Side-chain substitutions in a nanobody directed at a bacterial Asn/Gln amidotransferase domain-containing protein

The target was a bacterial Asn/Gln amidotransferase domain-containing protein, possibly represented by a single domain. The site lay mainly along a helix and the loop following it. All structures and changes in binding described here came from computation, and none from experiment.

Target sequence: MNLVDRLTADMKTAMKNGDKLALSVIRMMRSEIKYAEISKGSPLTEEDVLEVLSRECKKRRDSIEEYTKGNRQDIAAQLEKEVEIISTYLPKQLTKEEIQSIIDEAIRETQVSSVKEMGKLMAYIMPKVKGKADGKLVNQLVKEKLSN

Starting nanobody sequence: QVQLVESGGGLVQAGGSLRLSCAASGFIADYDAMAWYRQAPGKQRELVAAILDEERIVYADFVKGRFTISRGNAKNTVYLQMNSLSVEDTAVYYCATAQNRPGGPSKFYWGQGTQVTVSS

The two are predicted to dock like this:
């Protein structure tokens, strides 16, 4: 079952169960997928759909950081619940250790040794972490590796 | 099958207005997107405006505020009100619908287009 079909089925289940939060999040995901399709002007691939959902997850994680800094833990907690729901549709997220292992492999394969070549290294890494890790975290870890 | 027919294009002076219409023959569900795209000579087709499945309306950055997309009383009709037109708006305008049916492939249906020409 592809993600679009799964979202449709889960929307119906959320309606039956009166799960207002799940229904709201699923409707939002379906809306963003439709927007991406219209913007592309052609049907989305499964990979395109994953990218849409991953982006919506990242937006919420960034907002959680900002609301936590602003002492709005009530809003941050609500967003955490939304992230949890979206994450069930994404591949298992990579741990920090798994990301570091991928970075080590990329360094070996590309022979990149300085921050000035970071673009070359990131081009190798990004296909391996797409949809599975926060790009901000990956970038930070790459910089740390290249600085040591 | 869905067939889309655009009308309302033509020649207009810069600063003027036009109202485009699109009529669909065939089934359009409440959750099917209806959209306007345009293509100027030598350029790729680009989104202008769309009505999505939950009454969400989106506009391309270049047209926000000047154009208004709306749905007619019948679900199978969509309009594009174009105000404050400039020469850069000269293009063929296409109506499209994006359909996603359970268990079936996603499909786009396109009209043949209507020419909009803005003279200075």
């Amino acid at each position: 079952m592809n993600l679009v079909d799964r979202l449709t089925a889960d929307m119906k289940t959320a309606m039956k169960n009166g799960d207002k939060l799940a229904l709201s999040v699923i409707r939002m995901m379906r809306s963003e997928i439709k927007y991406a399709e219209i913007s592309k002007g052609s049907p989305l691939t499964e990979e395109d759909v994953l990218e849409v959902l991953s982006r919506e997850c990242k937006k919420r994680r960034d907002s959680i950081e900002e609301y936590t800094k602003g002492n709005r833990q009530d809003i941050a907690a609500q967003l955490e619940k939304e992230v949890e729901i979206i994450s069930t549709y994404l591949p298992k997220q990579l741990t920090k250790e798994e990301i570091q292992s991928i970075i080590d492999e990329a360094i070996r394969e590309t022979q990149v040794s300085s921050v000035k070549e970071m673009g070359k290294l990131m081009a190798y890494i990004m296909p391996k972490v797409k949809g599975k890790a926060d790009g901000k975290l990956v970038n930070q870890l790459v910089k740390e590796k290249l600085s040591n | 099958q869905v067939q889309l027919v655009e009308s309302g294009g033509g020649l207009v002076q810069a600063g003027g207005s036009l109202r485009l219409s699109c009529a669909a023959s065939g089934f359009i569900a409440d959750y099917d997107a209806m959209a306007w795209y345009r293509q100027a000579p030598g350029k790729q087709r680009e989104l202008v405006a769309a009505i999505l499945d939950e009454e969400r309306i989106v506009y391309a950055d270049f047209v926000k505020g000047r154009f208004t997309i709306s749905r007619g009383n019948a679900k199978n009709t969509v309009y594009l009100q174009m105000n404050s037109l400039s020469v850069e708006d000269t293009a063929v305008y296409y109506c499209a619908t994006a359909q996603n049916r359970p268990g079936g492939p996603s499909k786009f249906y396109w009209g043949q287009g209507t020419q909009v020409t803005v003279s200075s």

Residues were numbered sequentially along each chain, without an antibody numbering scheme. The target helix presented Ser31, Glu32, Lys34, Tyr35, Glu37 and Ile38, and the loop added Gly41, Ser42 and Pro43. The nanobody met this surface with its three binding loops (CDR1, CDR2 and CDR3) and its framework residues Tyr37 and Leu47. Each round made substitutions in the best nanobody so far, the current lead, and compared the variant with it.

Round 1 combined p.Ala33Pro + p.Leu52Ile + p.Gly104Glu + p.Phe108Trp. In CDR1, Ala33 had touched target Lys34 and Ile38, as had Leu52 in CDR2, which also met Tyr35. In CDR3, Gly104 had no stable partner, while Phe108 covered target Glu37, Ile38 and Gly41 through Pro43. Predicted affinity increased, and the variant became the current lead. Trp108 kept that packing and hydrogen-bonded to target Glu37, although binder Asn100 lost its own bond there. Pro33 retained only target Ile38, Ile52 matched the leucine's contacts, and Glu104 remained unengaged. The indole's hydrogen-bond donor may have helped, but no substitution was tested alone.

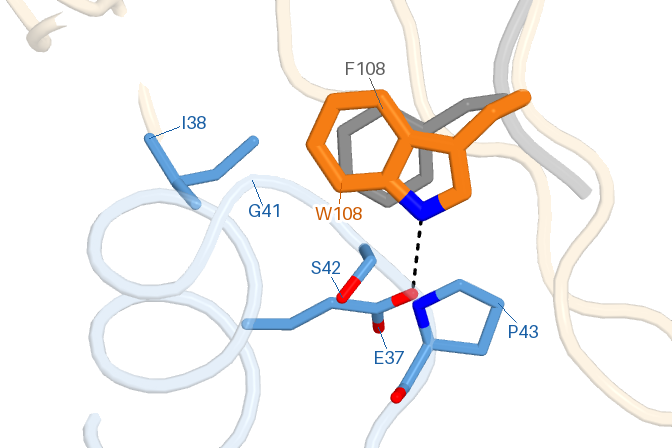
The p.Phe108Trp substitution beside target Glu37, Ile38 and Pro43, with the old side chain gray, the new one orange and target residues blue. Dashes in these pictures mark polar contacts in a single prediction; a bond that most other predictions lack is treated as absent in the text.

Round 2 introduced p.Tyr31Asp + p.Asp53Leu + p.Arg56Leu + p.Pro102Asn. Binder Tyr31 had formed a backbone hydrogen bond to target Lys34, while Asp53 and Pro102 grazed target Ser31 and Asp5, respectively. Arg56, in CDR2, had hydrogen-bonded to target Ser31, formed a salt bridge with Glu32 and rested against Tyr35. The variant was predicted to bind far more weakly. Asp31 paired with target Arg30, which Leu53 also touched, and Asn102 stayed marginal, but Leu56 merely brushed target Ser31. Losing the arginine's network probably outweighed the gains.

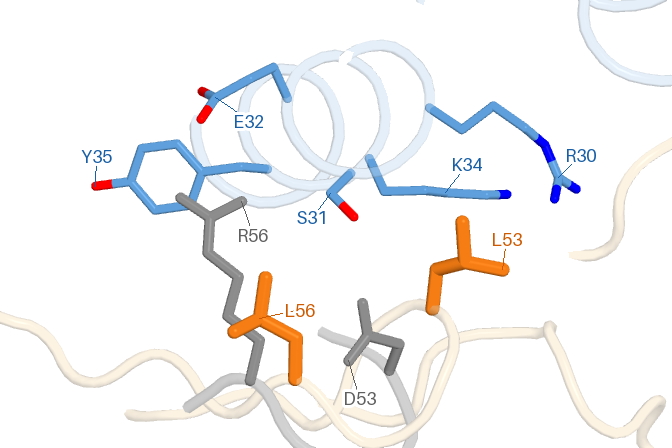
The p.Asp53Leu + p.Arg56Leu substitutions with target Arg30, Ser31, Glu32 and Tyr35.

Round 3 tested p.Tyr31Asp alone, at the CDR1 position whose backbone bonded to target Lys34. This variant was predicted to bind more tightly and became the current lead. Asp31 preserved the backbone bond and added salt bridges to target Arg30 and Lys34, while binder Ala35 settled against target Ile38. A carboxylate evidently suited these two basic neighbours, a benefit that the accompanying substitutions had apparently masked in round 2.

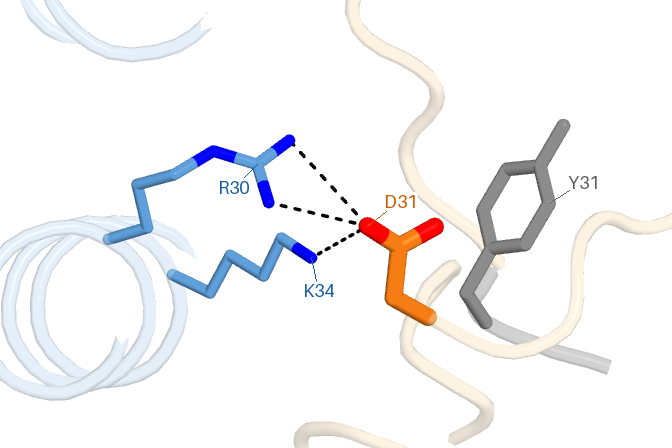
The p.Tyr31Asp substitution with target Arg30 and Lys34.

In round 4, p.Asp53Tyr replaced a CDR2 residue that by then hydrogen-bonded to target Ser31. Predicted affinity was essentially unchanged, and the current lead was kept. Tyr53 lay against target Arg30 and Lys34, and binder Glu54 gained a salt bridge to target Arg27, but binder Asp31 lost its bonds to target Lys34. These and other rearrangements seemed to cancel out.

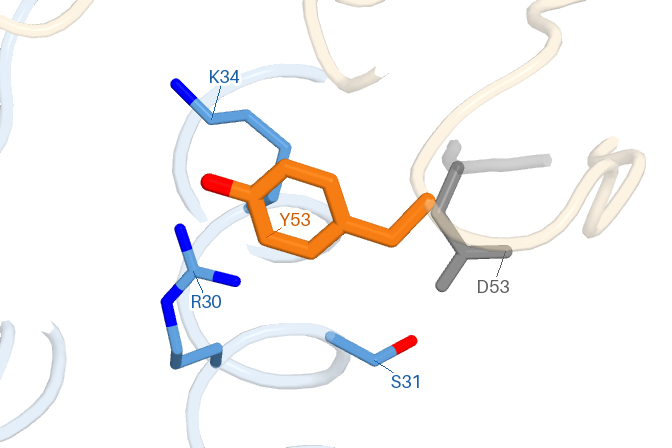
The p.Asp53Tyr substitution with target Arg30, Ser31 and Lys34.

Round 5 applied p.Arg56Phe to the arginine that engaged target Ser31, Glu32 and Tyr35. Predicted affinity decreased sharply. Phe56 contacted target Lys34, Tyr35 and Ile38 but made neither the hydrogen bond nor the salt bridge, and binder Ile52 lost target Tyr35 and Ile38. Aromatic packing thus appeared a poor replacement for a long, positively charged hydrogen-bond donor.

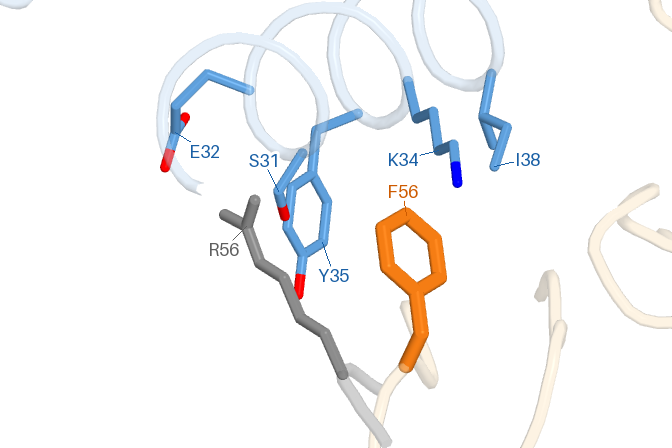
The p.Arg56Phe substitution with target Ser31, Glu32, Tyr35 and Ile38.

Round 6 made p.Val58Met in CDR2, where valine had rested on target Tyr35. The variant was predicted to bind about as tightly as the current lead and was not carried forward. Met58 kept that contact and also reached target Ser39, suggesting room for a longer side chain but little reward for it.

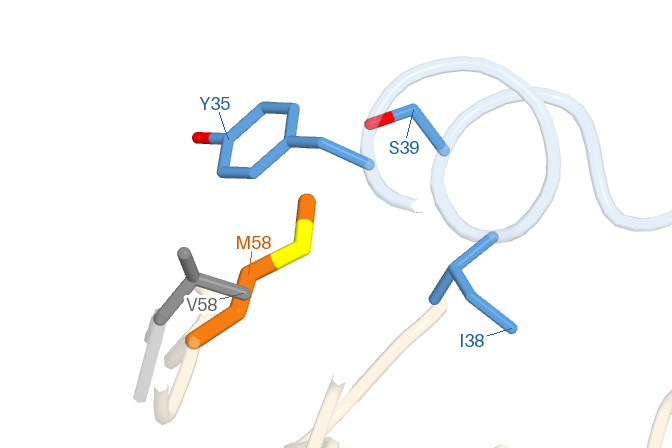
The p.Val58Met substitution with target Tyr35, Ile38 and Ser39.

Round 7 combined p.Ala50Val + p.Asp53Tyr + p.Arg56Glu + p.Trp108Phe. Ala50, in CDR2, had skimmed target Ile38, Asp53 and Arg56 had bonded to target Ser31, the arginine also pairing with Glu32, and Trp108 had bonded to target Glu37. A large decrease in predicted affinity followed. The variant could not be placed reliably, so its contacts were unknown. Repulsion between Glu56 and target Glu32 was one plausible contributor.

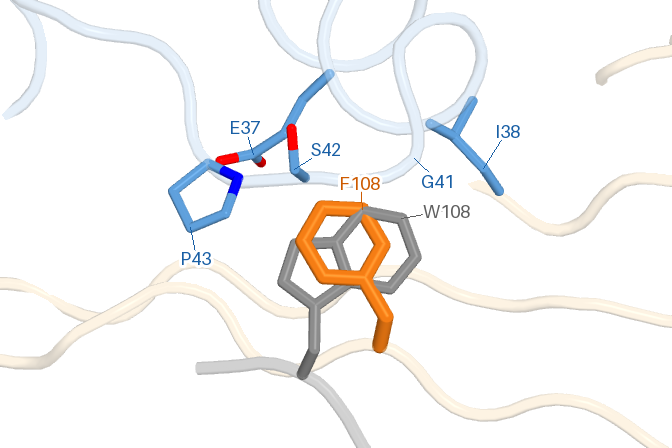
The p.Trp108Phe substitution with target Glu37, Ile38 and Pro43.

Round 8 introduced p.Ile52Trp + p.Arg56Leu + p.Ala98Val + p.Ser106Thr. Ile52 had lain against target Lys34, Tyr35 and Ile38, beside the Arg56 network. In CDR3, Ala98 had grazed target Glu37, while Ser106 bonded to it and touched target Pro43. Binding was predicted to be much weaker. No dependable arrangement emerged, although removing the arginine and crowding position 52 could both have contributed.

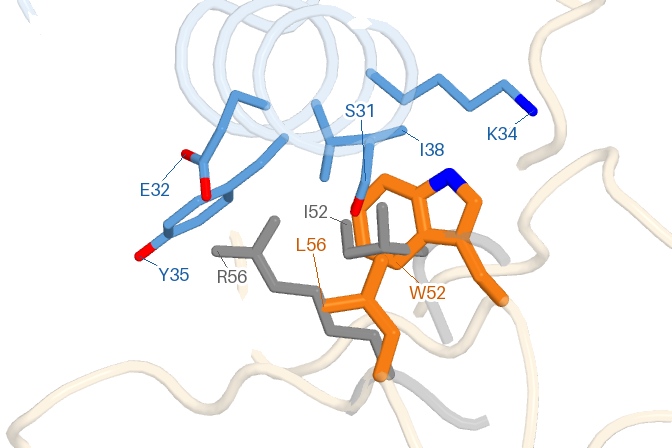
The p.Ile52Trp + p.Arg56Leu substitutions, overlaid on the current lead's pose, with target Glu32, Tyr35 and Ile38.

Round 9 tested p.Asp31Ile + p.Pro33Leu + p.Arg56Gly + p.Asn100Asp. Asp31 and Arg56 had supplied the salt bridges to target Arg30, Lys34 and Glu32, while Pro33 and Asn100 touched target Ile38 and Val4, respectively. Predicted affinity decreased steeply. The complex was too uncertain to interpret, but removing both salt-bridging side chains was a likely cause.

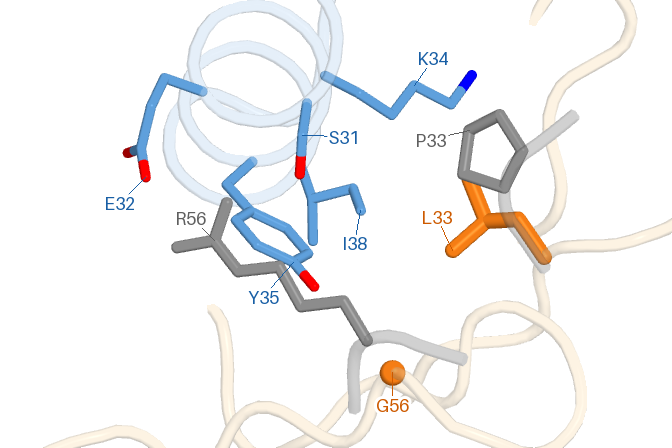
The p.Pro33Leu + p.Arg56Gly substitutions with target Glu32, Lys34 and Ile38.

Round 10 brought together p.Ala35Ser + p.Ala50Asn + p.Ile52Leu + p.Pro102Val. The first three positions had all touched target Ile38, Ala50 only lightly, and Pro102 had brushed target Asp5. The variant was predicted to bind much more weakly and had no well-defined orientation. Since the starting design had accommodated Leu52, polar groups near the hydrophobic target Ile38 seemed the likelier problem, though this was not isolated.

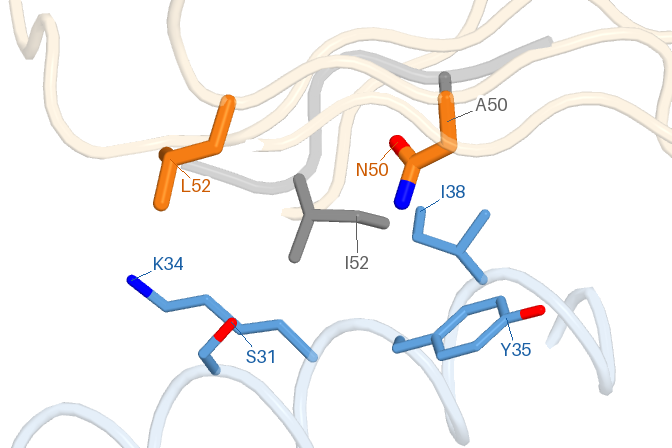
The p.Ala50Asn + p.Ile52Leu substitutions, overlaid on the current lead's pose, with target Lys34, Tyr35 and Ile38.

Round 11 comprised p.Ile52Met + p.Arg56Met + p.Ser106Asn + p.Trp108Ser. Ile52 and Arg56 had held the target helix around Tyr35, while Ser106 and Trp108 engaged target Glu37 and Pro43. Predicted affinity decreased greatly, and no new contacts could be trusted. Methionine lacked the arginine's charge and serine the indole's broad surface, so both ends of the interface may have suffered.

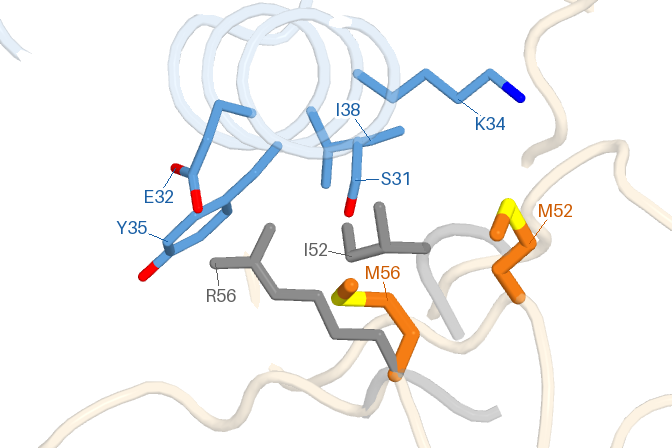
The p.Ile52Met + p.Arg56Met substitutions, overlaid on the current lead's pose, with target Glu32, Tyr35 and Ile38.

Round 12 made p.Asp53His + p.Arg56Glu + p.Ala98His + p.Trp108Thr. Asp53 and Arg56 had shared target Ser31, Ala98 had lain at the edge of target Glu37, and Trp108 had spanned the junction of helix and loop. Far weaker binding was predicted, without a credible placement. Charge reversal opposite target Glu32 and loss of the large aromatic ring were both reasonable suspects.

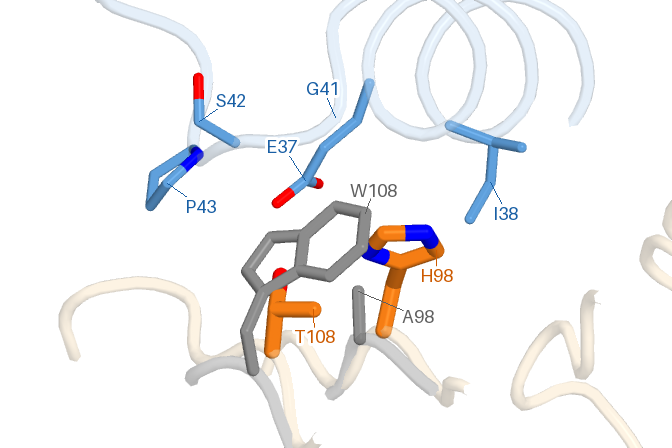
The p.Ala98His + p.Trp108Thr substitutions, overlaid on the current lead's pose, with target Glu37, Ile38 and Pro43.

Round 13 combined p.Pro33Gln + p.Val58Tyr + p.Ala98Ser + p.Ser106Tyr. Pro33 had touched target Ile38 and Val58 target Tyr35, while Ala98 skimmed target Glu37 and Ser106 bonded to it. Predicted affinity decreased markedly, and the binding geometry was unresolved. The two tyrosines may have crowded the interface. Whatever the cause, retaining binder Asp31, Arg56 and Trp108 was not sufficient.

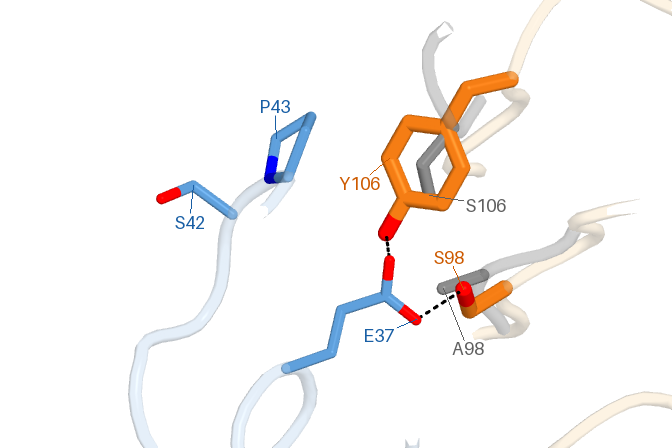
The p.Ala98Ser + p.Ser106Tyr substitutions with target Glu37, Ser42 and Pro43.

In round 14, p.Ala50Trp replaced the alanine that lightly touched target Ile38. The variant was predicted to bind far more weakly. Trp50 met target Tyr35 and Ile38 and hydrogen-bonded to Ser39, but binder Leu47 and Ile52 both lost target Ile38, and Ile52 also lost target Lys34. The large ring probably made its contacts at the expense of its neighbours' packing.

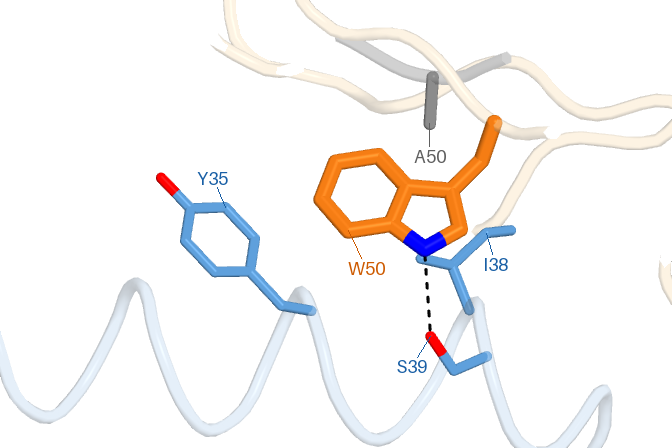
The p.Ala50Trp substitution with target Tyr35, Ile38 and Ser39.

Round 15 tested p.Ile52Tyr, where isoleucine had contacted target Lys34, Tyr35 and Ile38. There was a large decrease in predicted affinity. Tyr52 touched the same residues, so the contacts did not explain the result. A bulky, rigid ring may simply have fitted this space poorly.

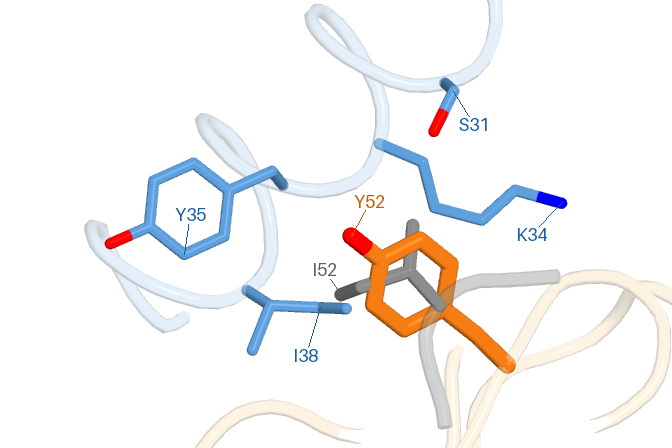
The p.Ile52Tyr substitution with target Lys34, Tyr35 and Ile38.

Round 16 introduced p.Asp31Glu + p.Pro33His + p.Asn100Ser + p.Gly103Lys. Asp31 had paired with target Arg30 and Lys34, Pro33 and Asn100 had touched target Ile38 and Val4, respectively, and the Gly103 backbone had bonded to target Asp5. Predicted affinity decreased. Glu31 and Lys103 kept the backbone bonds and His33 still met target Ile38, but position 31 lost its salt bridges and Ser100 had no lasting contact. Binder Ala35 and Trp108 left target Ile38, although Ala50 gained it and Asp53 paired with target Lys34. The longer glutamate may have misplaced its charge, but its effect could not be separated from the others.

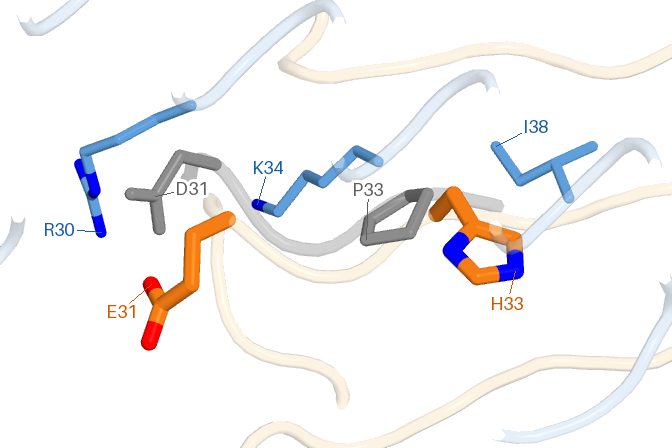
The p.Asp31Glu + p.Pro33His substitutions with target Arg30, Lys34 and Ile38.

Round 17 made p.Ile52Val, shortening the side chain that lay against target Lys34, Tyr35 and Ile38. Predicted affinity remained about the same, and the current lead stood. Val52 kept target Lys34 and Tyr35 but no longer reached Ile38, perhaps at little cost because other binder residues still surrounded it.

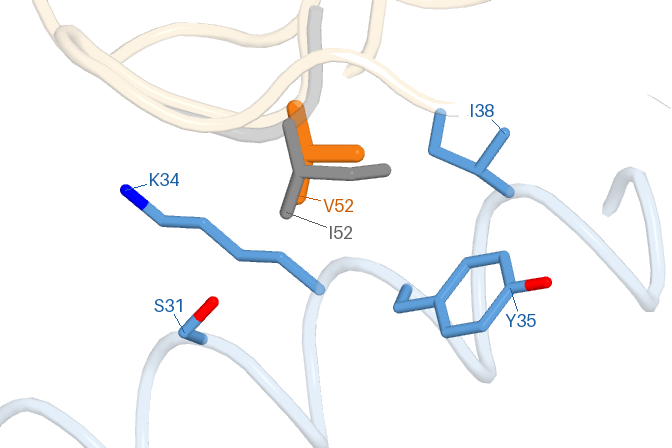
The p.Ile52Val substitution with target Lys34, Tyr35 and Ile38.

The best design overall came from round 3 and carried p.Tyr31Asp + p.Ala33Pro + p.Leu52Ile + p.Gly104Glu + p.Phe108Trp. It was predicted to bind far more tightly than the starting nanobody, with moderate confidence in the modelled interface.

Final nanobody sequence: QVQLVESGGGLVQAGGSLRLSCAASGFIADDDPMAWYRQAPGKQRELVAAIIDEERIVYADFVKGRFTISRGNAKNTVYLQMNSLSVEDTAVYYCATAQNRPGEPSKWYWGQGTQVTVSS

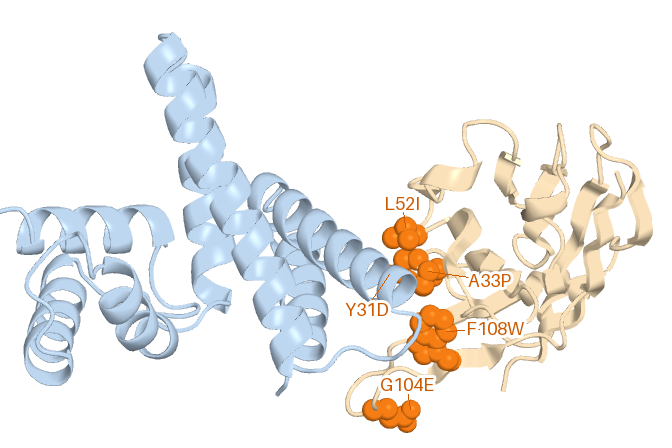
The whole final complex, with the target pale blue, the binder pale orange and side chains that differ from the start as orange spheres.

The predictions favored a binder that matched the charges along the target helix and enclosed target Ile38 with compact nonpolar groups. Binder Asp31, facing target Arg30 and Lys34, and binder Arg56, facing target Ser31, Glu32 and Tyr35, each had support from a single substitution. Binder Pro33, Ala35, Leu47 and Ile52 surrounded target Ile38, whose backbone bonded to binder Tyr37. A large aromatic residue at position 108 covered the adjoining loop and, as tryptophan, joined Ser106 in bonding to target Glu37, although its benefit was never isolated. Position 52 accepted isoleucine or valine, while tyrosine at 53 and methionine at 58 were neutral. The predictions argued against any tested replacement of Arg56, against bulky rings at 50 or 52 and, less certainly, against polar groups around target Ile38 or a small residue at 108. They rewarded added contacts only when the central salt bridge and close packing survived.